Q: The target is a YokE-like PH domain-containing protein from Paenisporosarcina, possibly just one domain of it.

Target sequence: MNKEQHAMIVYTEVERKIDFYYKLQKIATHHELTITSENVTTARTKFTLNQVLDVSYRPFSSEAGILYLHTNQGVFPFNIHSNPQTFIDTFRSFK

Starting nanobody, numbered sequentially like the target: EVQLVESGGGLVQAGGSLRLSCVASGIISDSETMAWYRQPPGNERDWVATIVGDETFYADSVKGRFTVSRDNAKNTLYLQMNSLEPEDTATYYCWDYDIQIWGQGTLVTVSS

Predicted starting complex, target first:
């Protein structure tokens, strides 16, 4: 293995598609947000750890909310349904 | 088919203001996350501002001078740019994170 995964959290994305009848379809998929000593990896993008300036969390309930990656390329939201504390603590251990 | 069309760019003197618009054409979407980026001449595309729901985030270089907002009834994303500096000269692009599409850009030139 060339990389070590130090923490992972599952997030959902709602993909919006316009079908043949011009109706909005919303499809949910599950993805992994992972962090290693070198990278933070999403389904769409791999950031170096230095590119990620902060990780923050806005809860909706005791077990659901939005995790934000604050990067030099933008702020990116992730809908999560589990406790993000291990992920956040791991990120901060690398700063 | 959804397309993003930016407008409002132009030539302005330093210290001036411009408001950029980005209109989504096609079927109305309730996209949660949209952003502005800019590409200075001969340089890489840089992040400017992001809106997630009703929360806004800004690059340090524009914080306090630029305001991102949107009018969902008009499917329009705005960027109010105040106290413009020559370093703000760039092609400004609208980006819809949720559907992963870019606009074609609008040129802003700030003269000293």
């Amino acid at each position: 293995m060339n990389k070590e995964q130090h923490a992972m959290i599952v997030y959902t994305e709602v993909e919006r598609k316009i079908d043949f009848y011009y109706k909005l379809q919303k499809i949910a998929t599950h993805h992994e947000l992972t962090i290693t000593s070198e990278n933070v990896t999403t389904a769409r993008t791999k950031f170096t750890l230095n590119q990620v300036l902060d990780v923050s969390y806005r809860p909706f309930s005791s077990e659901a909310g939005i995790l934000y990656l604050h990067t030099n390329q933008g702020v990116f939201p992730f809908n999560i349904h589990s406790n993000p504390q291990t992920f956040i603590d791991t990120f901060r251990s690398f700063k | 088919e959804v397309q993003l069309v930016e407008s409002g760019g132009g030539l302005v003197q330093a210290g001036g203001s411009l408001r950029l618009s980005c209109v989504a054409s096609g079927i109305i979407s309730d996209s949660e996350t949209m952003a502005w980026y800019r590409q200075p001449p001969g340089n890489e595309r840089d992040w400017v501002a992001t809106i997630v729901g009703d929360e806004t985030f800004y690059a340090d270089s524009v914080k306090g001078r630029f305001t991102v907002s949107r009018d969902n009834a008009k499917n329009t994303l705005y960027l109010q740019m105040n106290s413009l500096e020559p370093e703000d000269t760039a092609t400004y692009y609208c980006w819809d994170y949720d559907i992963q599409i870019w606009g074609q850009g609008t040129l802003v030139t700030v003269s000293s």

A: All structures and binding effects here are computed, and would need experiments to confirm them.

Q: In the nanobody's CDR2, Thr50 only grazes target Val75. How would you describe the impact of Thr50→Trp on binding?

A: Strongly negative, most likely. The variant has no reliable predicted placement on the target, perhaps because the large indole lacks room. The starting design remains the current lead.

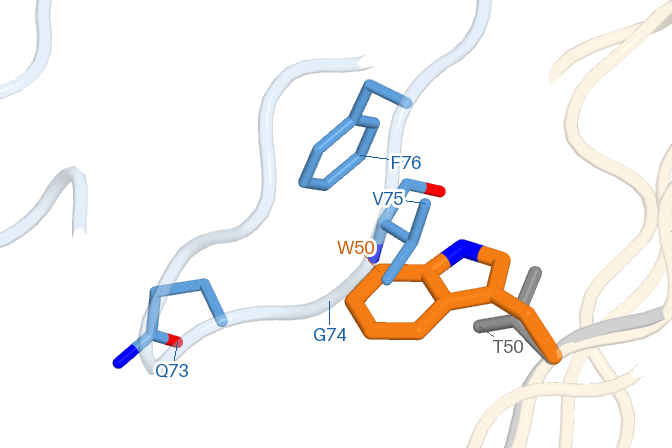
Thr50→Trp overlaid on the earlier pose near target Gln73, Gly74, Val75 and Phe76, with the old side chain gray, the new one orange and target residues blue. Dashes in these pictures mark polar contacts in a single prediction; the text counts only contacts that most of the models share.

Q: Gly53, also in CDR2, makes no consistent contact with the target. Gain, loss or no change from Gly53→Tyr?

A: A predicted gain, making this the current lead. Tyr53 rests against target Phe60 and Ile66, and binder Tyr97 picks up target Pro77. The ring probably covers a hydrophobic patch that glycine cannot reach.

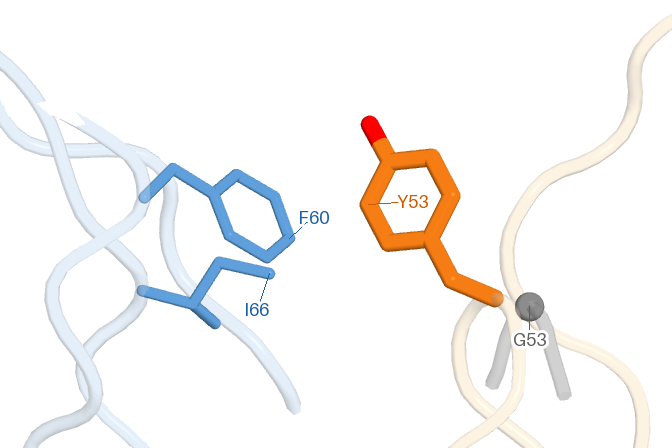
Gly53→Tyr beside target Phe60 and Ile66.

Q: CDR1's Thr33 touches target Pro77, and CDR3's Asp98 lies against target Arg16 in a salt bridge. With Thr33→Lys/Asp98→Glu, would the binder hold on more firmly?

A: Yes, more firmly by prediction, so both mutations carry forward. Lys33 hydrogen-bonds to target Asn79, while Glu98 only brushes target Val14. Binder Tyr97 trades its contacts with target Arg44 for a hydrogen bond to the target's Val75 backbone. Lysine's reach may help, but neither mutation can be credited separately.

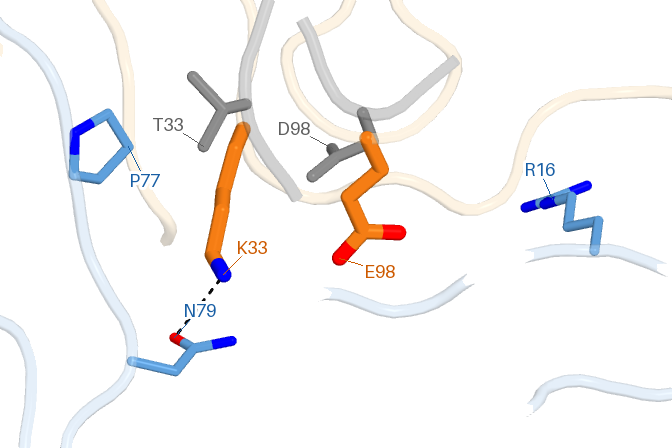
Thr33→Lys/Asp98→Glu with target Arg16, Pro77 and Asn79.

Q: CDR2's Glu55 lies against target Arg58 and Tyr68, forming a salt bridge with the first and a hydrogen bond with the second. Can the Glu55→Tyr variant out-bind the current lead?

A: No, it is predicted to fall short and is dropped. Tyr55 touches only Arg58, and binder Ile99 loses target Arg16. The polar bonds are gone, though the trouble may instead be fitting a bulky ring here.

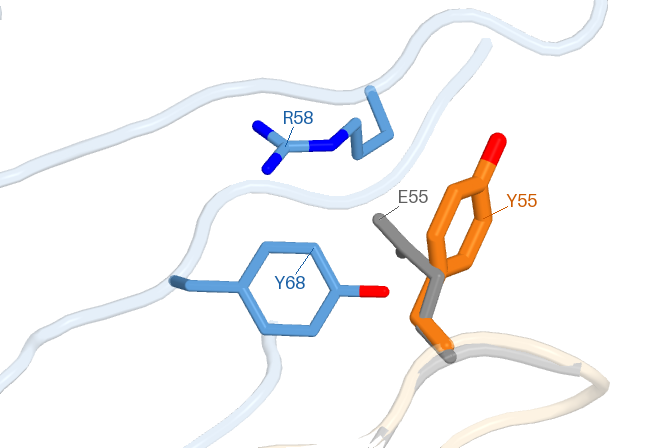
Glu55→Tyr near target Arg58 and Tyr68.

Q: In CDR2, Tyr53 covers target Phe60 and Ile66, Asp54 pairs with target Arg58, and Phe57 nestles against target Tyr68, His70 and Val75. Is Tyr53→Lys/Asp54→Asn/Phe57→Tyr expected to increase affinity?

A: No, a large decrease is expected, with no dependable model of the complex. Removing a ring, neutralizing an acid and adding a hydroxyl could each contribute. The current lead stands.

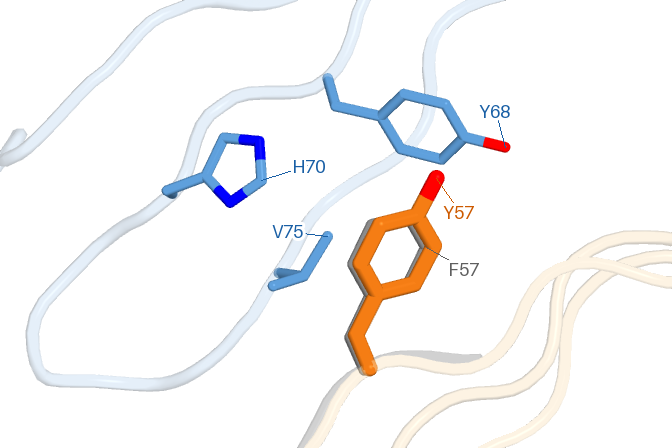
Phe57→Tyr overlaid on the earlier pose beside target Tyr68, His70 and Val75.

Q: CDR2's Val52 touches target Tyr68 and Pro77, Phe57 meets target Tyr68, His70 and Val75, and CDR3's Gln100 touches target Arg44. What impact does Val52→Met/Phe57→Leu/Gln100→Arg have on binding?

A: Very negative, most likely, so none is kept. The binding arrangement becomes uncertain. Reshaping two hydrophobic contacts could spoil the fit, and an arginine near Arg44 could be repelled, but these effects can't be separated.

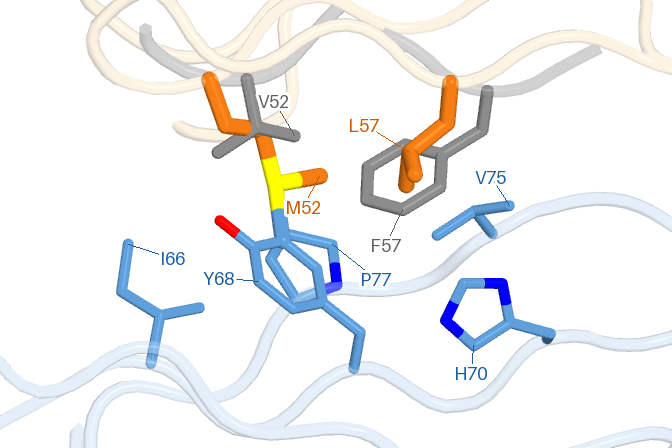
Val52→Met/Phe57→Leu with target Ile66, Tyr68, His70, Val75 and Pro77.

Q: Binder Thr50 still makes only glancing contact with target Val75. Gain, loss or no change from Thr50→Pro?

A: A large predicted loss, leaving the current lead in place. The nanobody adopts a different pose, with Pro50 against target Phe60. Proline lacks a backbone NH and may distort the strand. With tryptophan also faring badly, threonine may matter more for local shape than for direct contact.

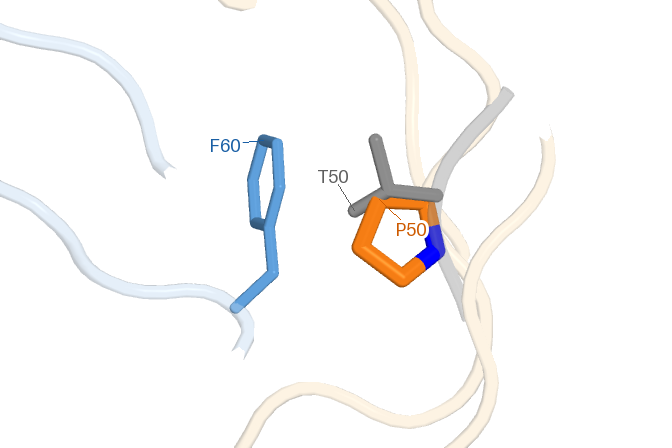
Thr50→Pro near target Phe60, with the old binder overlaid on the new pose.

Q: Binder Glu55 bonds to target Arg58 and Tyr68, beside Phe57 on target Tyr68, His70 and Val75. Would Glu55→Tyr/Phe57→Met give a firmer hold?

A: No, a much weaker one is predicted, and the pair is discarded. Tyr55 touches Arg58 and Tyr68 without the polar bonds, while Met57 keeps Tyr68 and Val75 but misses His70. The drop exceeds that for Glu55→Tyr alone, suggesting that flexible methionine replaces the flat ring poorly.

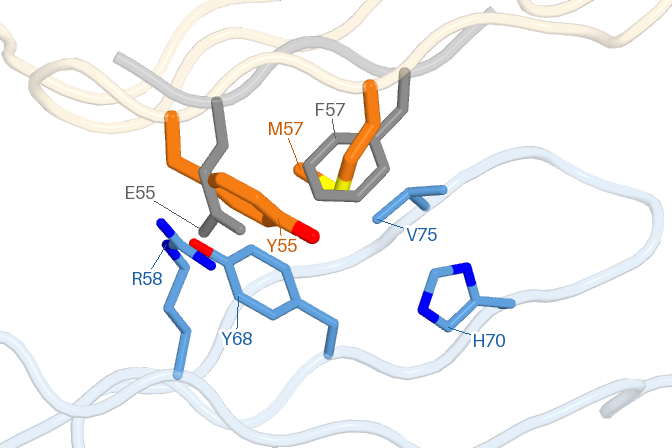
Glu55→Tyr/Phe57→Met with target Arg58, Tyr68, His70 and Val75.

Q: Take binder Phe57 alone, set against target Tyr68, His70 and Val75. Can the Phe57→Tyr variant out-bind the current lead?

A: No, it is predicted to fall far short, and no trustworthy pose emerges. The only addition is a hydroxyl, so the site may have no room or bonding partner for it. This mutation could by itself explain the earlier triple variant that contained it. Phe57 stays.

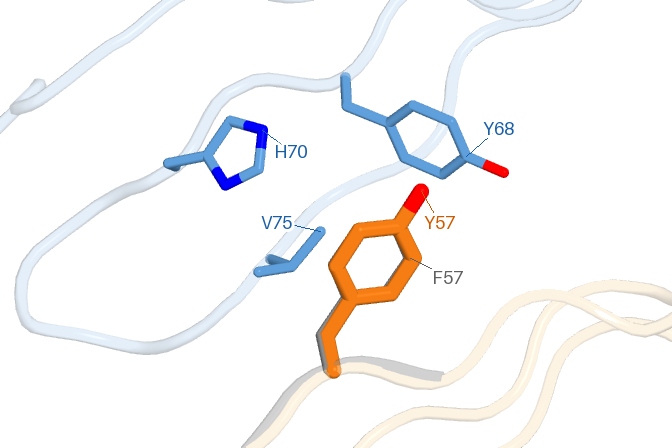
Phe57→Tyr alone, overlaid on the earlier pose near target Tyr68, His70 and Val75.

Q: Is Phe57→Val, a smaller hydrophobic side chain facing the same three target residues, expected to increase affinity?

A: No, a steep decrease is expected, so it is not kept. Val57 hardly reaches Tyr68, His70 or Val75. Binder Val52 gains target Ile66 and binder Tyr53 hydrogen-bonds to target Asn79, but these apparently cannot make up for the missing ring.

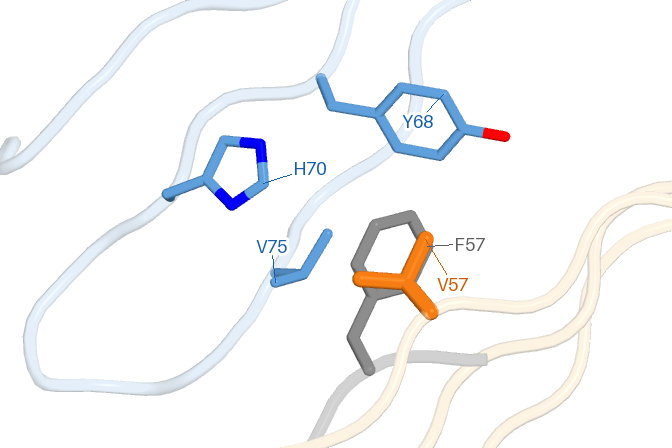
Phe57→Val facing target Tyr68, His70 and Val75.

Q: CDR1's Asp30 forms salt bridges with target Arg16 and Lys26. In CDR3, Tyr97 touches target Phe76 and Pro77 and hydrogen-bonds to the Val75 backbone, while Ile99 touches target Arg16. How would you describe the impact of Asp30→Pro/Tyr97→Met/Ile99→Trp?

A: Positive, most likely, and this becomes the current lead. Pro30 just skims Arg16 and Met97 keeps only Pro77, but Trp99 spreads across target Arg16, Lys17, Ile18 and Leu24. Binder Glu98 gains firmer contact with target Val14 and a backbone-to-backbone hydrogen bond with Arg16, and binder Gln100 meets target Glu15. Broader CDR3 coverage plausibly outweighs the lost bonds, though no single mutation is isolated.

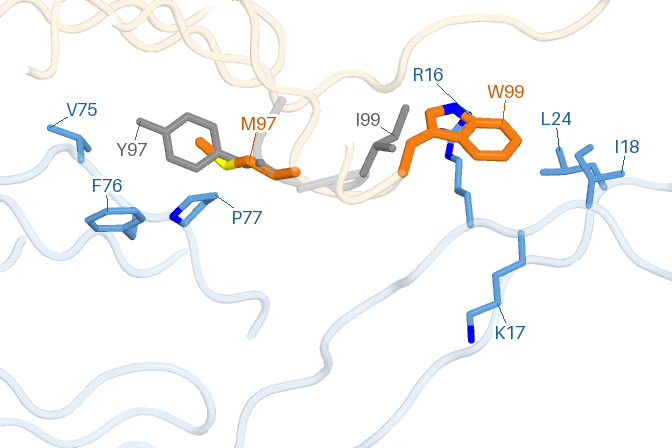
Tyr97→Met/Ile99→Trp with target Arg16, Lys17, Ile18, Leu24, Val75, Phe76 and Pro77.

Q: In this lead, Phe57 still sits against target Tyr68, His70 and Val75. Gain, loss or no change from Phe57→Ser?

A: A heavy predicted loss, with no convincing bound arrangement. Small, polar serine probably leaves that surface uncovered. The current lead is unchanged.

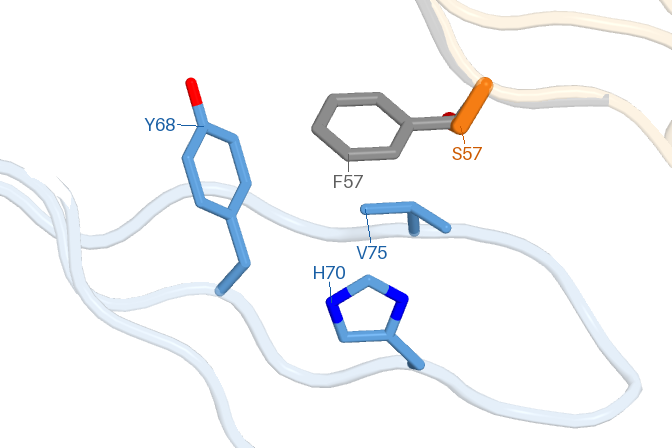
Phe57→Ser overlaid on the earlier pose by target Tyr68, His70 and Val75.

Q: Binder Trp99 spans target Arg16, Lys17, Ile18 and Leu24. With Trp99→Tyr, would the hold be firmer?

A: No, about as firm as before by prediction, so Trp99 stays. Tyr99 gives up Lys17 but keeps the others. Either ring seems able to cover the hydrophobic side chains and the arginine's nonpolar stem.

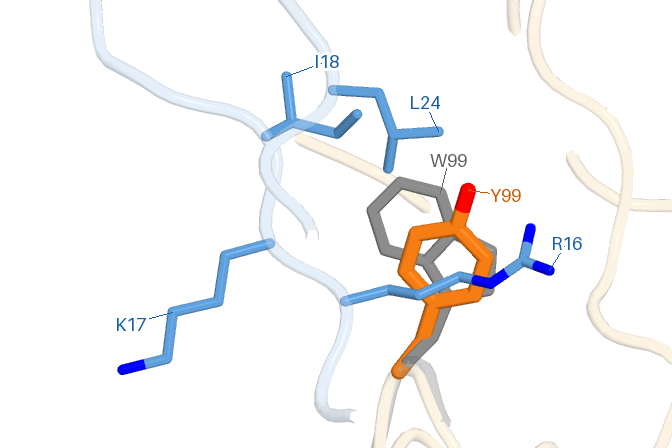
Trp99→Tyr against target Arg16, Lys17, Ile18 and Leu24.

Q: In CDR1, Ile28 touches target Ile18 and Pro30 skims target Arg16, while CDR2's Val52 meets target Tyr68 and Pro77. Can Ile28→Leu/Pro30→Leu/Val52→Asp out-bind the current lead?

A: No, it is predicted to fall far short and is set aside. Its position on the target is unresolved. Burying aspartate's charge against Tyr68 and Pro77 is a plausible cause, though the CDR1 mutations may contribute.

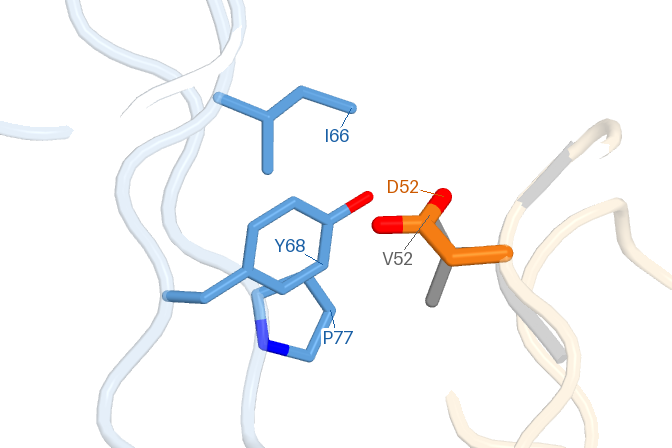
Val52→Asp overlaid on the earlier pose near target Ile66, Tyr68 and Pro77.

Q: Is Phe57→Leu on its own, at the binder's contact with target Tyr68, His70 and Val75, expected to increase affinity?

A: No, a decrease is expected, so the current lead holds. Leu57 retains only Tyr68, and binder Trp47 loses target Gln73. Binder Ile27 gains target Ile18, and binder Thr50 hydrogen-bonds to the Val75 backbone. Leucine seems to offer hydrophobic bulk without the ring's breadth.

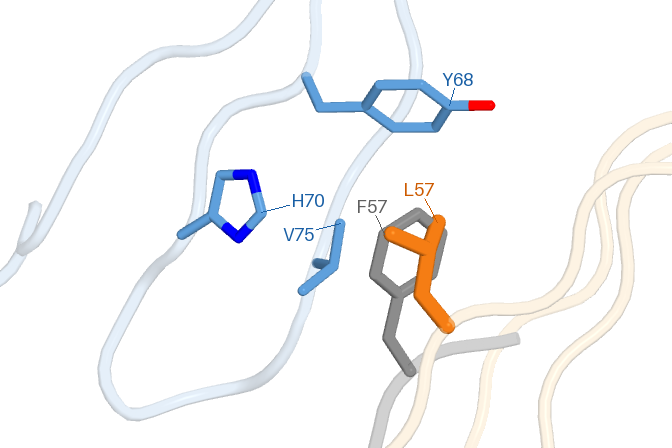
Phe57→Leu beside target Tyr68, His70 and Val75.

Q: Binder Asp54 forms a salt bridge with target Arg58, and Phe57 covers target Tyr68, His70 and Val75. What impact does Asp54→Ala/Phe57→Asn have?

A: Negative, most likely, and neither is kept. Ala54 has no lasting contact, Asn57 touches only Val75, and binder Glu55 loses its close fit against Arg58 and its hydrogen bond to Tyr68. CDR2 appears to loosen, but the contacts don't explain why the drop is milder than for Phe57→Ser alone.

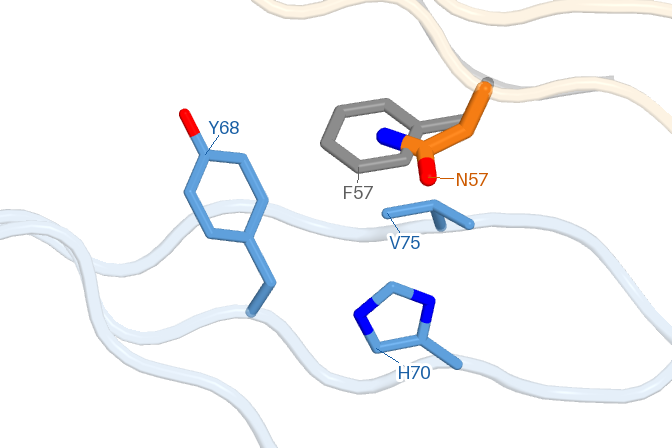
Phe57→Asn with target Tyr68, His70 and Val75.

Q: CDR1's Ser29 brushes target Arg16, while Asp54 pairs with target Arg58 and Phe57 meets target Tyr68, His70 and Val75. Gain, loss or no change from Ser29→Asp/Asp54→Leu/Phe57→Ser?

A: A large predicted loss, so the current lead remains. Asp29 forms salt bridges with target Arg16 and Lys26 and touches target Leu24. However, Leu54 finds no stable partner, Ser57 reaches only Val75, binder Glu55 loses Tyr68, and binder Glu98 loses target Val14. The new charge pairs apparently cannot offset the weakened CDR2.

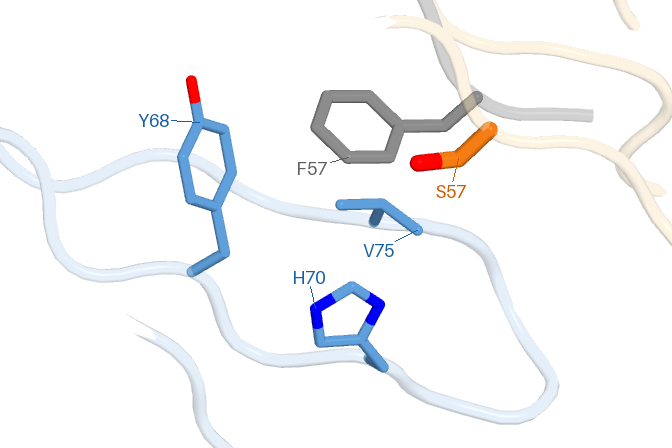
Phe57→Ser near target Tyr68, His70 and Val75.

Q: Binder Glu55 has its salt bridge to target Arg58 and its hydrogen bond to target Tyr68. Would Glu55→Ala make the binder hold more firmly?

A: No, about as firmly as before by prediction, so Glu55 stays. Ala55 makes only faint contact with either residue, so those bonds seem to add little overall, perhaps because binder Asp54 can also pair with Arg58. Tyrosine's earlier penalty therefore looks more like a matter of bulk than of lost charge.

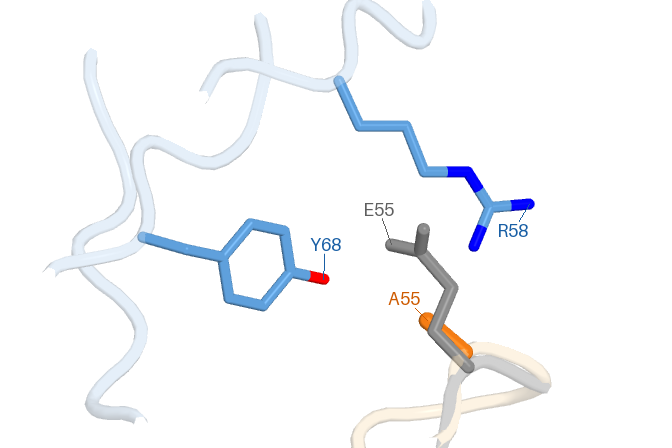
Glu55→Ala near target Arg58 and Tyr68.

Q: Which design comes out best overall?

A: The current lead, carrying Asp30→Pro/Thr33→Lys/Gly53→Tyr/Tyr97→Met/Asp98→Glu/Ile99→Trp. It is predicted to bind far better than the starting design, with a confidently modelled interface.

Final sequence: EVQLVESGGGLVQAGGSLRLSCVASGIISPSEKMAWYRQPPGNERDWVATIVYDETFYADSVKGRFTVSRDNAKNTLYLQMNSLEPEDTATYYCWDMEWQIWGQGTLVTVSS

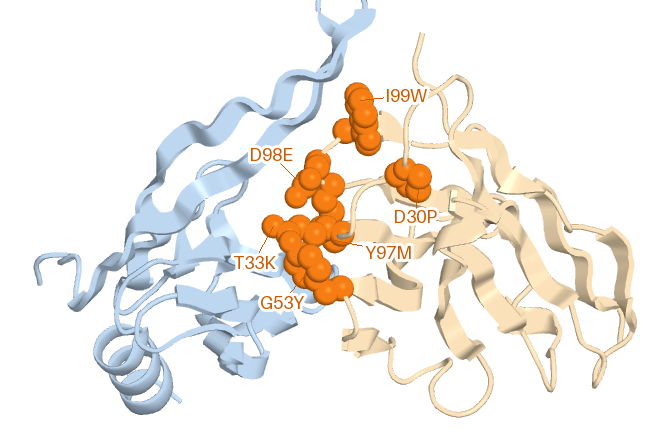
The whole final complex, with the target pale blue, the binder pale orange and side chains that differ from the start as orange spheres.

Q: What does this target want from a binder?

A: The predictions favor hydrophobic and aromatic coverage of its strands. In CDR2, that means phenylalanine at 57 against target Tyr68, His70 and Val75, and tyrosine at 53 over target Phe60 and Ile66. Val52 sits between them on target Tyr68 and Pro77, though it is never varied alone. In CDR3, tryptophan or tyrosine suits position 99, over target Arg16, Ile18 and Leu24.

Polar contacts surround these patches in the final model: binder Lys33 with target Asn79, Asp54 with target Arg58, Glu98 with target Arg16, and Gln100 with target Arg44. Framework Tyr37 and Trp47 engage the stretch from target Gln73 to Val75. Their individual worth is untested, and Glu55 shows that a salt bridge can be dispensable.

The predictions argue against tryptophan or proline at binder position 50, tyrosine at 55 and, with less certainty, a charge at 52. Above all, they favor leaving Phe57 alone, since every variant that replaces it fares worse, even one that only adds a hydroxyl.